Reading the interface of a minibinder against adenylosuccinate synthetase

The target is bacterial adenylosuccinate synthetase, an enzyme of purine nucleotide synthesis, shown here as a sequence that may cover only one domain. Its site combines strands that offer backbone hydrogen bonds, hydrophobic helix surfaces, and loops bearing both nonpolar and charged side chains.

Target sequence: MTDFVLTKLDVLTGLDQIPVCVAYDVDGTRVDEVPVNQSDFHHATPIYENFPGWREDITGARSFDDLPANAQKYVLALEAMSGARFSAIGVGPARDAIVVRHELV

Starting binder, 89 residues: GSLPMRALIVSVDGEIVLMLGPIEYDSFLAVSPAPRLYGSKRPPTREEVERVLELHDRMAEAARREPEGLRRNPEFNAALDEMERIASQ

Backbone model:
């Protein structure tokens, strides 16, 4: 149960595709976890998966359901891939521009 | 049954907009040779990257302890402010 606060989701608004580094290629071998030894770091190349973006202004969102469908899918995909749960999501520069997720258990 | 935790990095045009999971500074460099953390003016130092990861942990702790008052939580807001200061450098 790793909670995380996802910041700056609003910075992604307007992108056609959102590139997420999901693995590394180390000398032709895919490694799903970040290499921990120095020789692997020097040979690691990120592998990206692209997610469709959204164009809607999200700075007024205050619940998860207020987010555009593609933003919701992006958040859920990151949770599934990482094993984290996003307890709060920053959607704008104002201090009250935060979506708090109470339904996660 | 949970899946193993994975590190994820989101990088758009050299800007790192998300770092999640067990990330070391050297892994950060594998994504970009001159990374810009949250729109910073220069690449962050090792200490700044490690600090940002710690600040995310502090924000998550605050959200776990005080979910309904998070927007007014002083530890949460202090961590967010410090992250913005690092990002503005």
């Amino acid at each position: 149960m790793t909670d995380f606060v996802l910041t700056k989701l609003d910075v992604l608004t307007g992108l056609d595709q959102i590139p997420v580094c999901v693995a590394y290629d180390v000398d032709g071998t895919r490694v799903d976890e970040v290499p921990v030894n120095q020789s692997d770091f020097h040979h690691a190349t990120p592998i990206y998966e692209n997610f469709p973006g959204w164009r809607e202004d999200i700075t007024g969102a205050r619940s998860f359901d207020d987010l555009p469908a593609n933003a919701q899918k992006y958040v859920l995909a990151l949770e599934a891939m990482s094993g984290a749960r996003f307890s709060a999501i920053g959607v704008g520069p104002a201090r009250d521009a935060i979506v708090v997720r109470h339904e996660l258990v | 049954g949970s899946l193993p935790m994975r590190a994820l990095i989101v990088s758009v045009d050299g800007e790192i907009v998300l770092m999640l999971g067990p990330i070391e500074y050297d892994s950060f460099l594998a994504v970009s040779p001159a990374p810009r953390l949250y729109g910073s003016k220069r690449p962050p130092t090792r200490e700044e990257v490690e600090r940002v990861l710690e600040l995310h942990d502090r924000m998550a702790e605050a959200a776990r302890r005080e979910p309904e008052g998070l927007r007014r939580n002083p530890e949460f807001n202090a961590a967010l402010d410090e992250m913005e200061r690092i990002a503005s450098q």

All structures and binding outcomes here are predictions from a computer model's assessment of the interface, not measurements. In the starting complex, binder L8 rests against target L78, M81 and S82, and binder I9 pairs its backbone with target C21. Binder R64, D81 and E84 form salt bridges with target D3, R95 and K8, respectively. Substitutions always refer to the binder, and each design is built on and compared with the current lead, the best design so far.

The first design, M5V+V10A+R64H, is predicted to leave binding about the same. Binder V5 keeps target T2 and adds F4, while binder A10 still reaches target V20. Binder H64 trades the salt bridge to target D3 for a hydrogen bond. These changes may be small or may cancel, and the start remains the current lead.

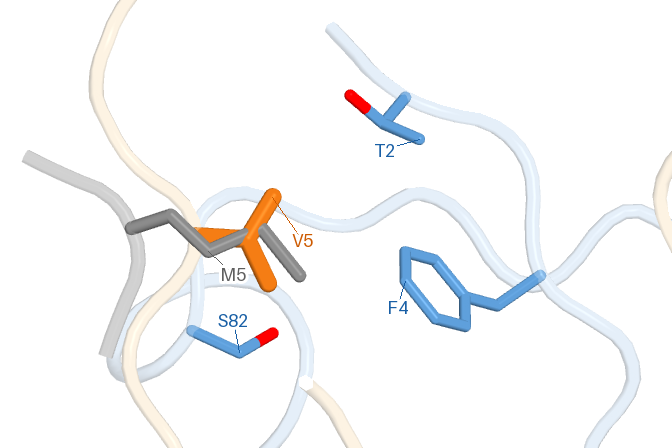
M5V near target T2, F4 and S82, with the old side chain gray, the new one orange and target residues blue. The close-ups each come from a single predicted structure, whose polar contacts are dashed; a bond that most other predictions lack is treated as absent in the text.

L8F+I16P+E24T is predicted to boost binding greatly. Binder position 16, previously without a steady contact, now sets a proline ring against target L12 and L15. Binder F8 gives up the target's L78, M81 and S82 patch, and position 24 stays out of contact. Binder L20 now covers that patch, and binder L18 and L20 provide backbone pairing with the target strand. Better seating of the binder's second strand may explain the gain, but no single substitution can take the credit. All three pass into the current lead.

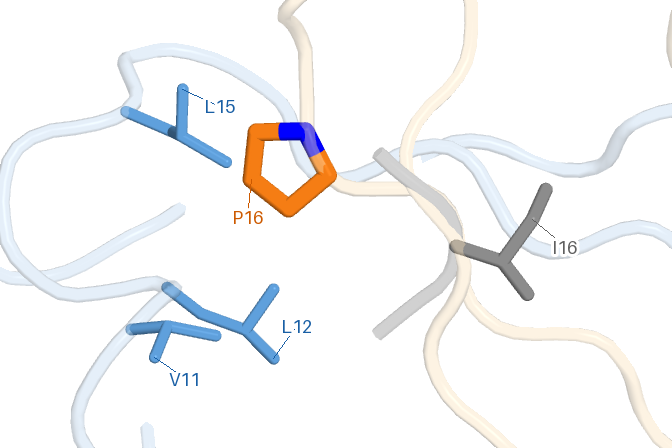
I16P near target V11, L12 and L15, with the old binder laid onto the new pose.

With M5A+L18K, predicted binding diminishes. Binder A5 loses target F4. Binder K18 keeps its backbone pairing and adds a hydrogen bond to the backbone of target T7, but loses target L78. A charged group plausibly suits this hydrophobic neighborhood poorly, though either substitution could be responsible. Neither is kept.

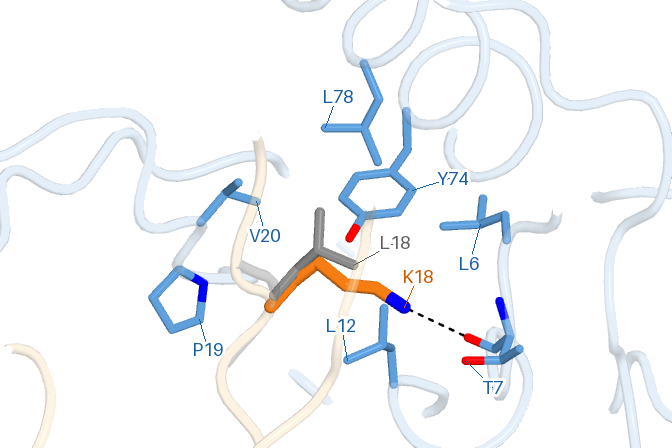
L18K among target L6, T7, V20, Y74 and L78.

L18K+D26F is predicted to diminish binding sharply and is set aside. The binder adopts a different pose, in which K18 no longer pairs with target P19 and C21 and only grazes target F41. Binder F26 lacks the aspartate's contact with target V34. Since lysine preserves the pairing in the previous design, it does not always force this rearrangement.

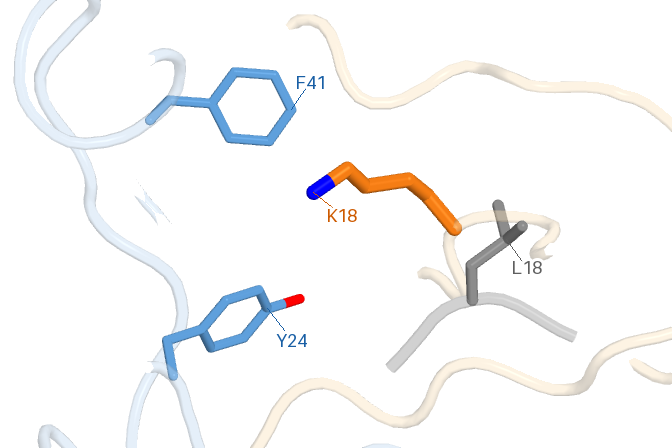
L18K with target Y24 and F41, the old binder superimposed on the new pose.

For S27F+A30I, the prediction is greatly diminished binding. In the current lead, binder S27 brushes target Y24 and V34, and binder A30 sits against target Y24 and A44. With both enlarged, the binder cannot be placed reliably. This helix face may lack room for bulk, and the pair is dropped.

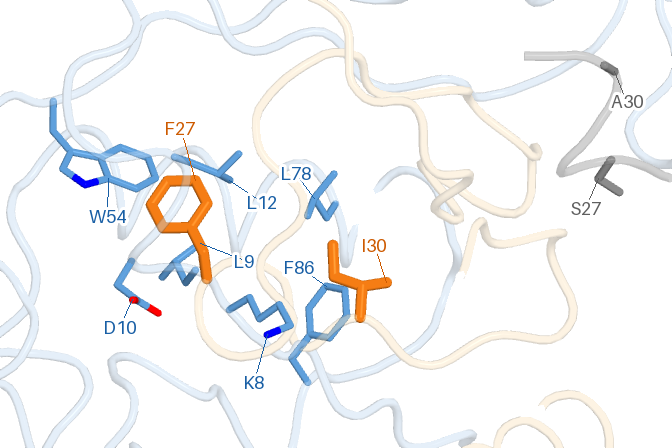
S27F+A30I laid onto the earlier pose, with target K8, L9, D10, L12, W54, L78 and F86.

S27W+A30W+Y38V is predicted to diminish binding severely. It puts large rings at the same helix positions and shortens binder Y38, which contacts target V11 in the current lead. No dependable complex emerges, so crowding remains an inference, and the current lead stands.

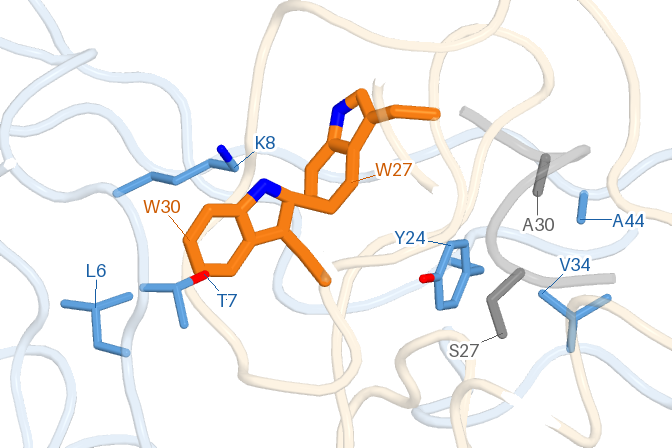
S27W+A30W laid onto the earlier pose, with target residues including Y24, V34 and A44.

L20V leaves predicted binding essentially unchanged. The binder's leucine touches target F4, L78, M81 and S82, whereas valine touches target V20 instead. Backbone pairing with target C21 survives, and binder A7 picks up target F4. The pairing may matter more here than side-chain reach. The current lead retains leucine.

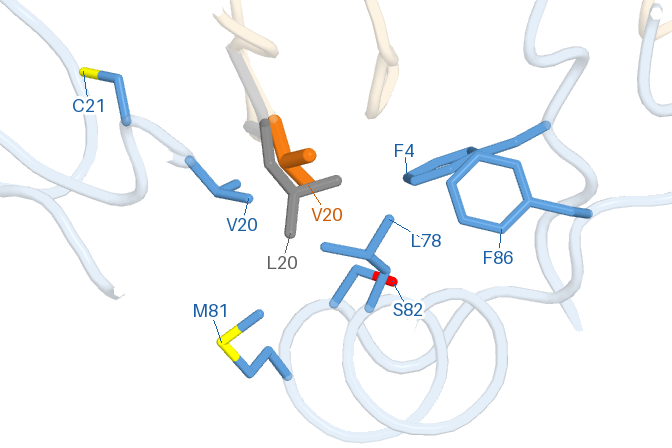
L20V among target F4, V20, C21, L78, M81 and S82.

L18F+D26V is predicted to diminish binding by a wide margin. The pose changes, and neither new residue holds a steady contact. Binder position 18 thus loses both its strand pairing and its packing against target V20 and L78, while position 26 loses target V34. Hydrophobicity alone seems insufficient at these positions, and neither substitution is kept.

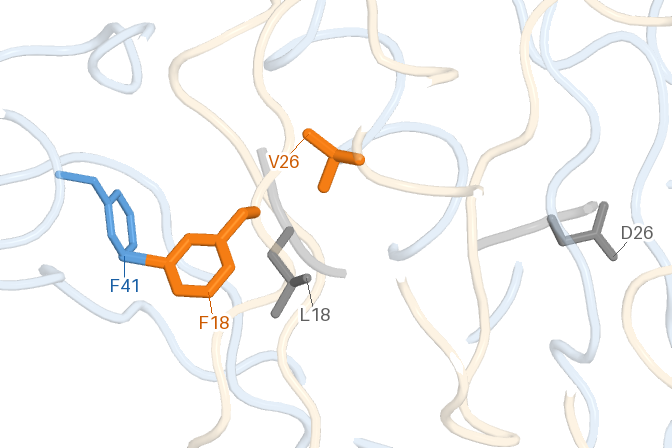
L18F+D26V with target F41, the old binder laid onto the new pose.

R6K makes no appreciable difference to predicted binding. Arginine and lysine are both positive, and both merely skim target F4, which suggests this swap disturbs little. Binder L20 loses target S82 without evident cost. The current lead keeps R6.

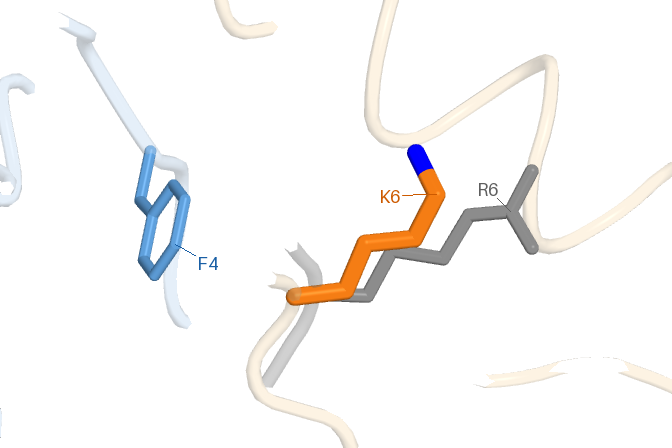
R6K beside target F4.

G1S+D26E is predicted to boost binding. Binder S1 forms a hydrogen bond to target E33, where glycine has no steady contact. Binder E26 keeps target V34 and also reaches V36, plausibly because glutamate is one methylene longer than aspartate. Either could contribute, and both join the current lead.

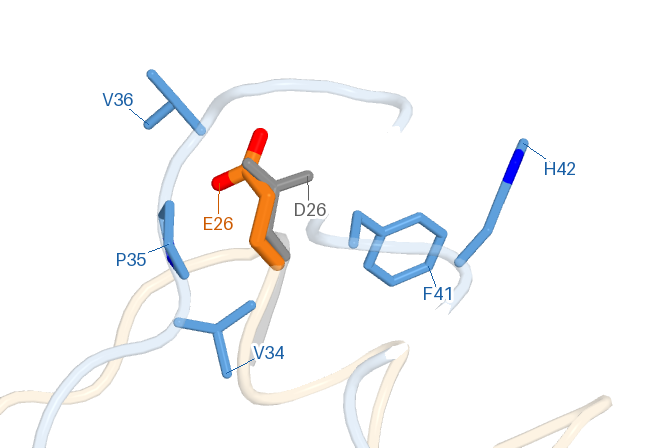
D26E near target V34, P35, V36, F41 and H42.

With S1A, binding is predicted to diminish. Alanine lacks the serine hydroxyl, and the hydrogen bond to target E33 disappears. Contacts gained elsewhere, including binder Y38 with target K8, do not compensate. This isolated substitution supports a useful polar contact at the binder's terminus, so serine stays.

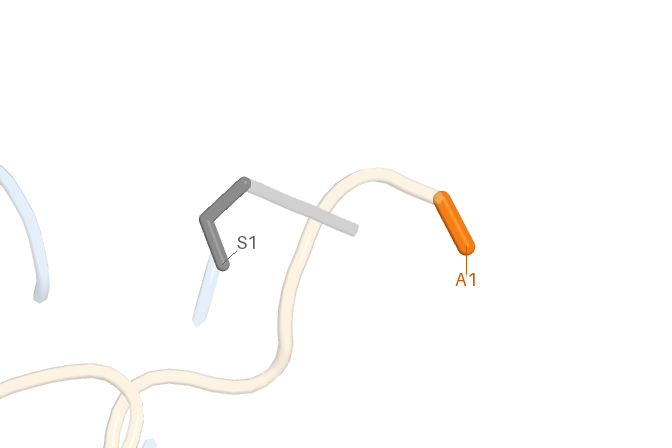
S1A with the old binder laid onto the new pose and no target residue close enough to draw.

P22K is predicted to boost binding and enters the current lead. The binder's proline touches target D32 and E33, while lysine touches only E33. A positive charge may suit this acidic loop, although no salt bridge appears. Removing proline may also let the backbone settle differently, since binder L18 gains target L6 and Y74, and binder V31 gains target P46.

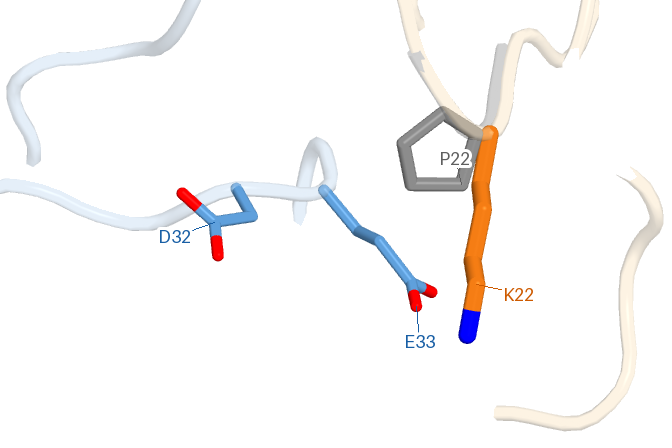
P22K beside target D32 and E33.

Predicted binding diminishes with I9F+L29K+A63Q, which is not carried forward. Binder F9 exchanges target V11 for T7 and K8, binder K29 loses the leucine's contact with target F41, and binder Q63 settles against target S87. Binder L18 also loses its backbone bond to target P19. Lost hydrophobic packing and a disturbed strand are both plausible causes.

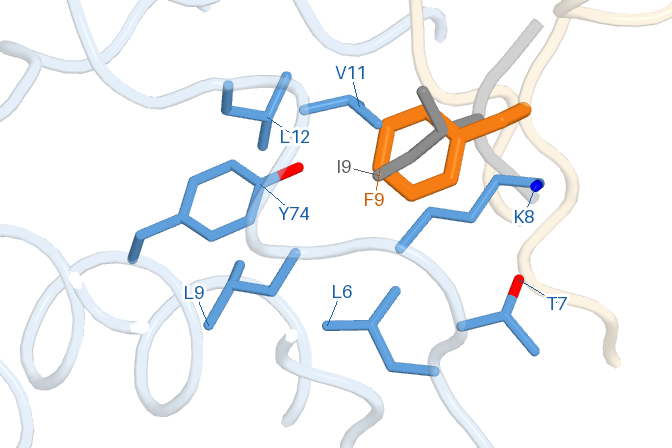
I9F among target L6, T7, K8, V11 and L12.

E26R+S27L+N77A is predicted to diminish binding steeply. The binder shifts to another pose, with none of the new residues in steady contact. Gone are the packing of binder E26 against target V34 and F41 and the hydrogen bonding of binder N77 to target R95. Charge reversal, added bulk and the missing amide cannot be separated here, and all three substitutions are discarded.

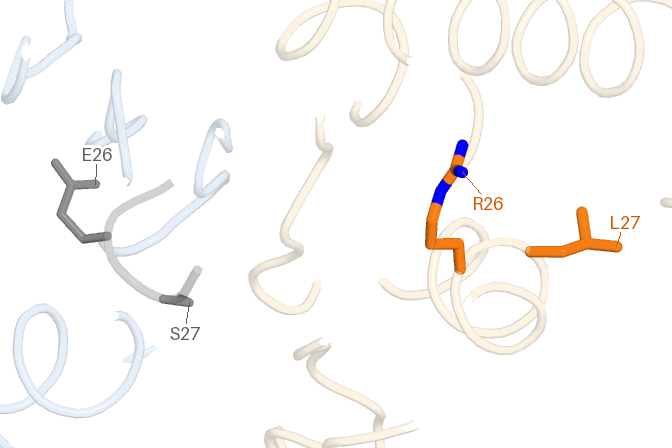
E26R+S27L with the old binder laid onto the new pose and no target residue near enough to show.

For L18A+K22T+S27D, predicted binding is greatly diminished. Binder A18 retains backbone pairing and target V20 but loses target L6, Y74 and L78. Binder T22 only grazes target E33, and binder S1 loses its hydrogen bond there. Binder D27 gains packing on target Y24 and a hydrogen bond to the backbone of V34, apparently too little to compensate. The current lead is unchanged.

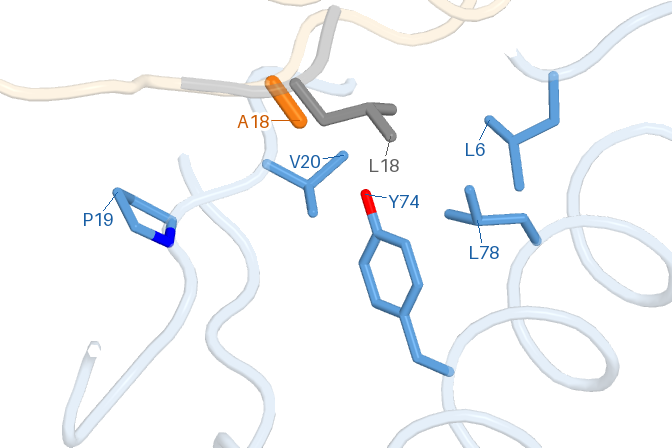
L18A among target L6, P19, V20, Y74 and L78.

E15D+A60T+N77F is predicted to diminish binding and is set aside. Binder D15 loses a faint contact with target L15, while binder T60 touches target F4 as alanine does. Binder F77 replaces hydrogen bonding to target R95 with packing on R95 and I98. That exchange may be unfavorable, though binder L18 also loses target L6 and Y74.

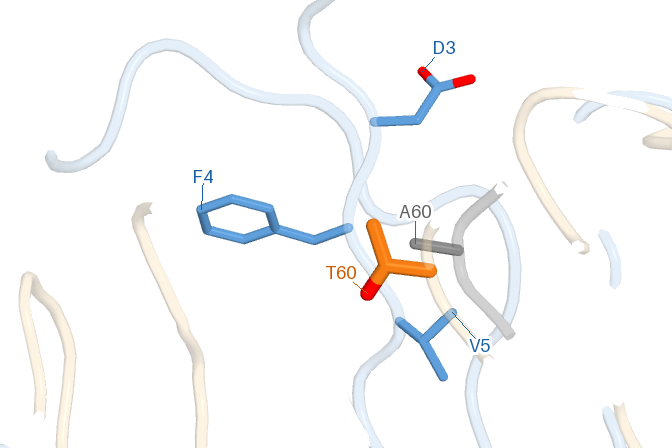
A60T near target D3, F4 and V5.

A30I alone is predicted to diminish binding drastically. The binder's alanine fits against target Y24, whereas isoleucine yields no reliable placement. A branched side chain probably cannot fit where the helix approaches so closely, which could also account for the earlier designs that enlarge this position. Alanine stays.

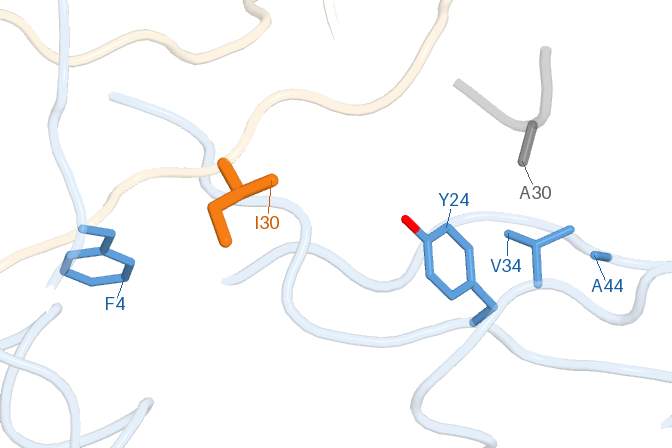
A30I laid onto the earlier pose, with target F4, Y24, V34 and A44.

With I9F+L20V+E84M, binding is predicted to diminish greatly. Binder F9 keeps the isoleucine's partners and adds target K8, which binder M84 also newly touches. Binder V20 loses target L78, M81 and S82. As in the other design containing I9F, binder L18 loses its backbone bond to target P19, hinting that the ring disturbs the strand, though I9F is never tested alone. None is kept.

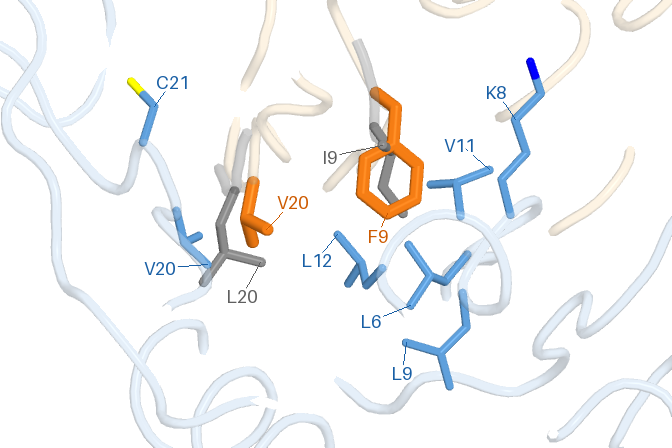
I9F+L20V near target L6, K8, V11, L12, V20 and C21.

M5L+L20V+A30E is predicted to diminish binding sharply and is not adopted. Binder L5 adds target F4, while binder V20 leaves the hydrophobic patch around target L78. Binder E30 moves from target Y24 to V34 and forms a backbone bond with A44, and binder S1 loses target E33. Because L20V alone is neutral in an earlier lead, the larger, charged residue at position 30 is a reasonable but unproven suspect.

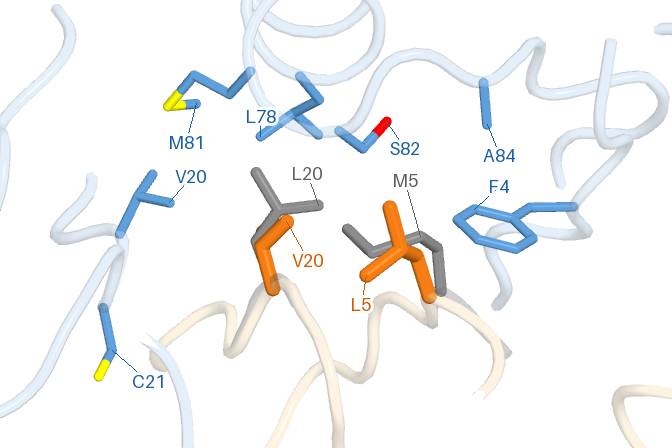
M5L+L20V near target F4, V20, C21, L78, M81 and S82.

The best design overall carries G1S+L8F+I16P+P22K+E24T+D26E. It is predicted to bind far better than the start, and its interface is modelled with confidence.

Final sequence: SSLPMRAFIVSVDGEPVLMLGKITYESFLAVSPAPRLYGSKRPPTREEVERVLELHDRMAEAARREPEGLRRNPEFNAALDEMERIASQ

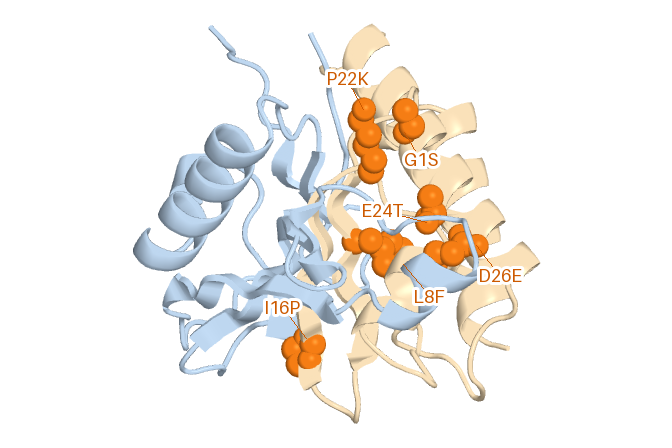
The final complex, with the target pale blue, the binder pale orange and side chains that differ from the start as orange spheres.

The predictions favor a binder strand that pairs with target P19 and C21, surrounded by well-fitted hydrophobic side chains. Leucine is preferred at binder position 18, where it reaches target L6, V20, Y74 and L78. Designs with lysine, phenylalanine or alanine there all fare worse, though always alongside other substitutions. Binder L20 covers target F4, L78, M81 and S82, with valine tolerated as a lone change, while binder I9 and P16 cover the region around target L12.

On the binder's first helix, the predictions favor a small alanine at position 30 against target Y24, and the best design keeps a small S27, with E26 and L29 against target F41. Around the edges they favor polar residues: binder S1 and K22 beside target E33, and binder N77 and D81 beside target R95, although D81 is never varied. The clearest things to avoid are bulk at binder position 30 and loss of the hydroxyl at position 1. The combined substitutions also caution against an aromatic ring at position 9, large residues at 27, and removing the hydrogen-bonding side chain at 77.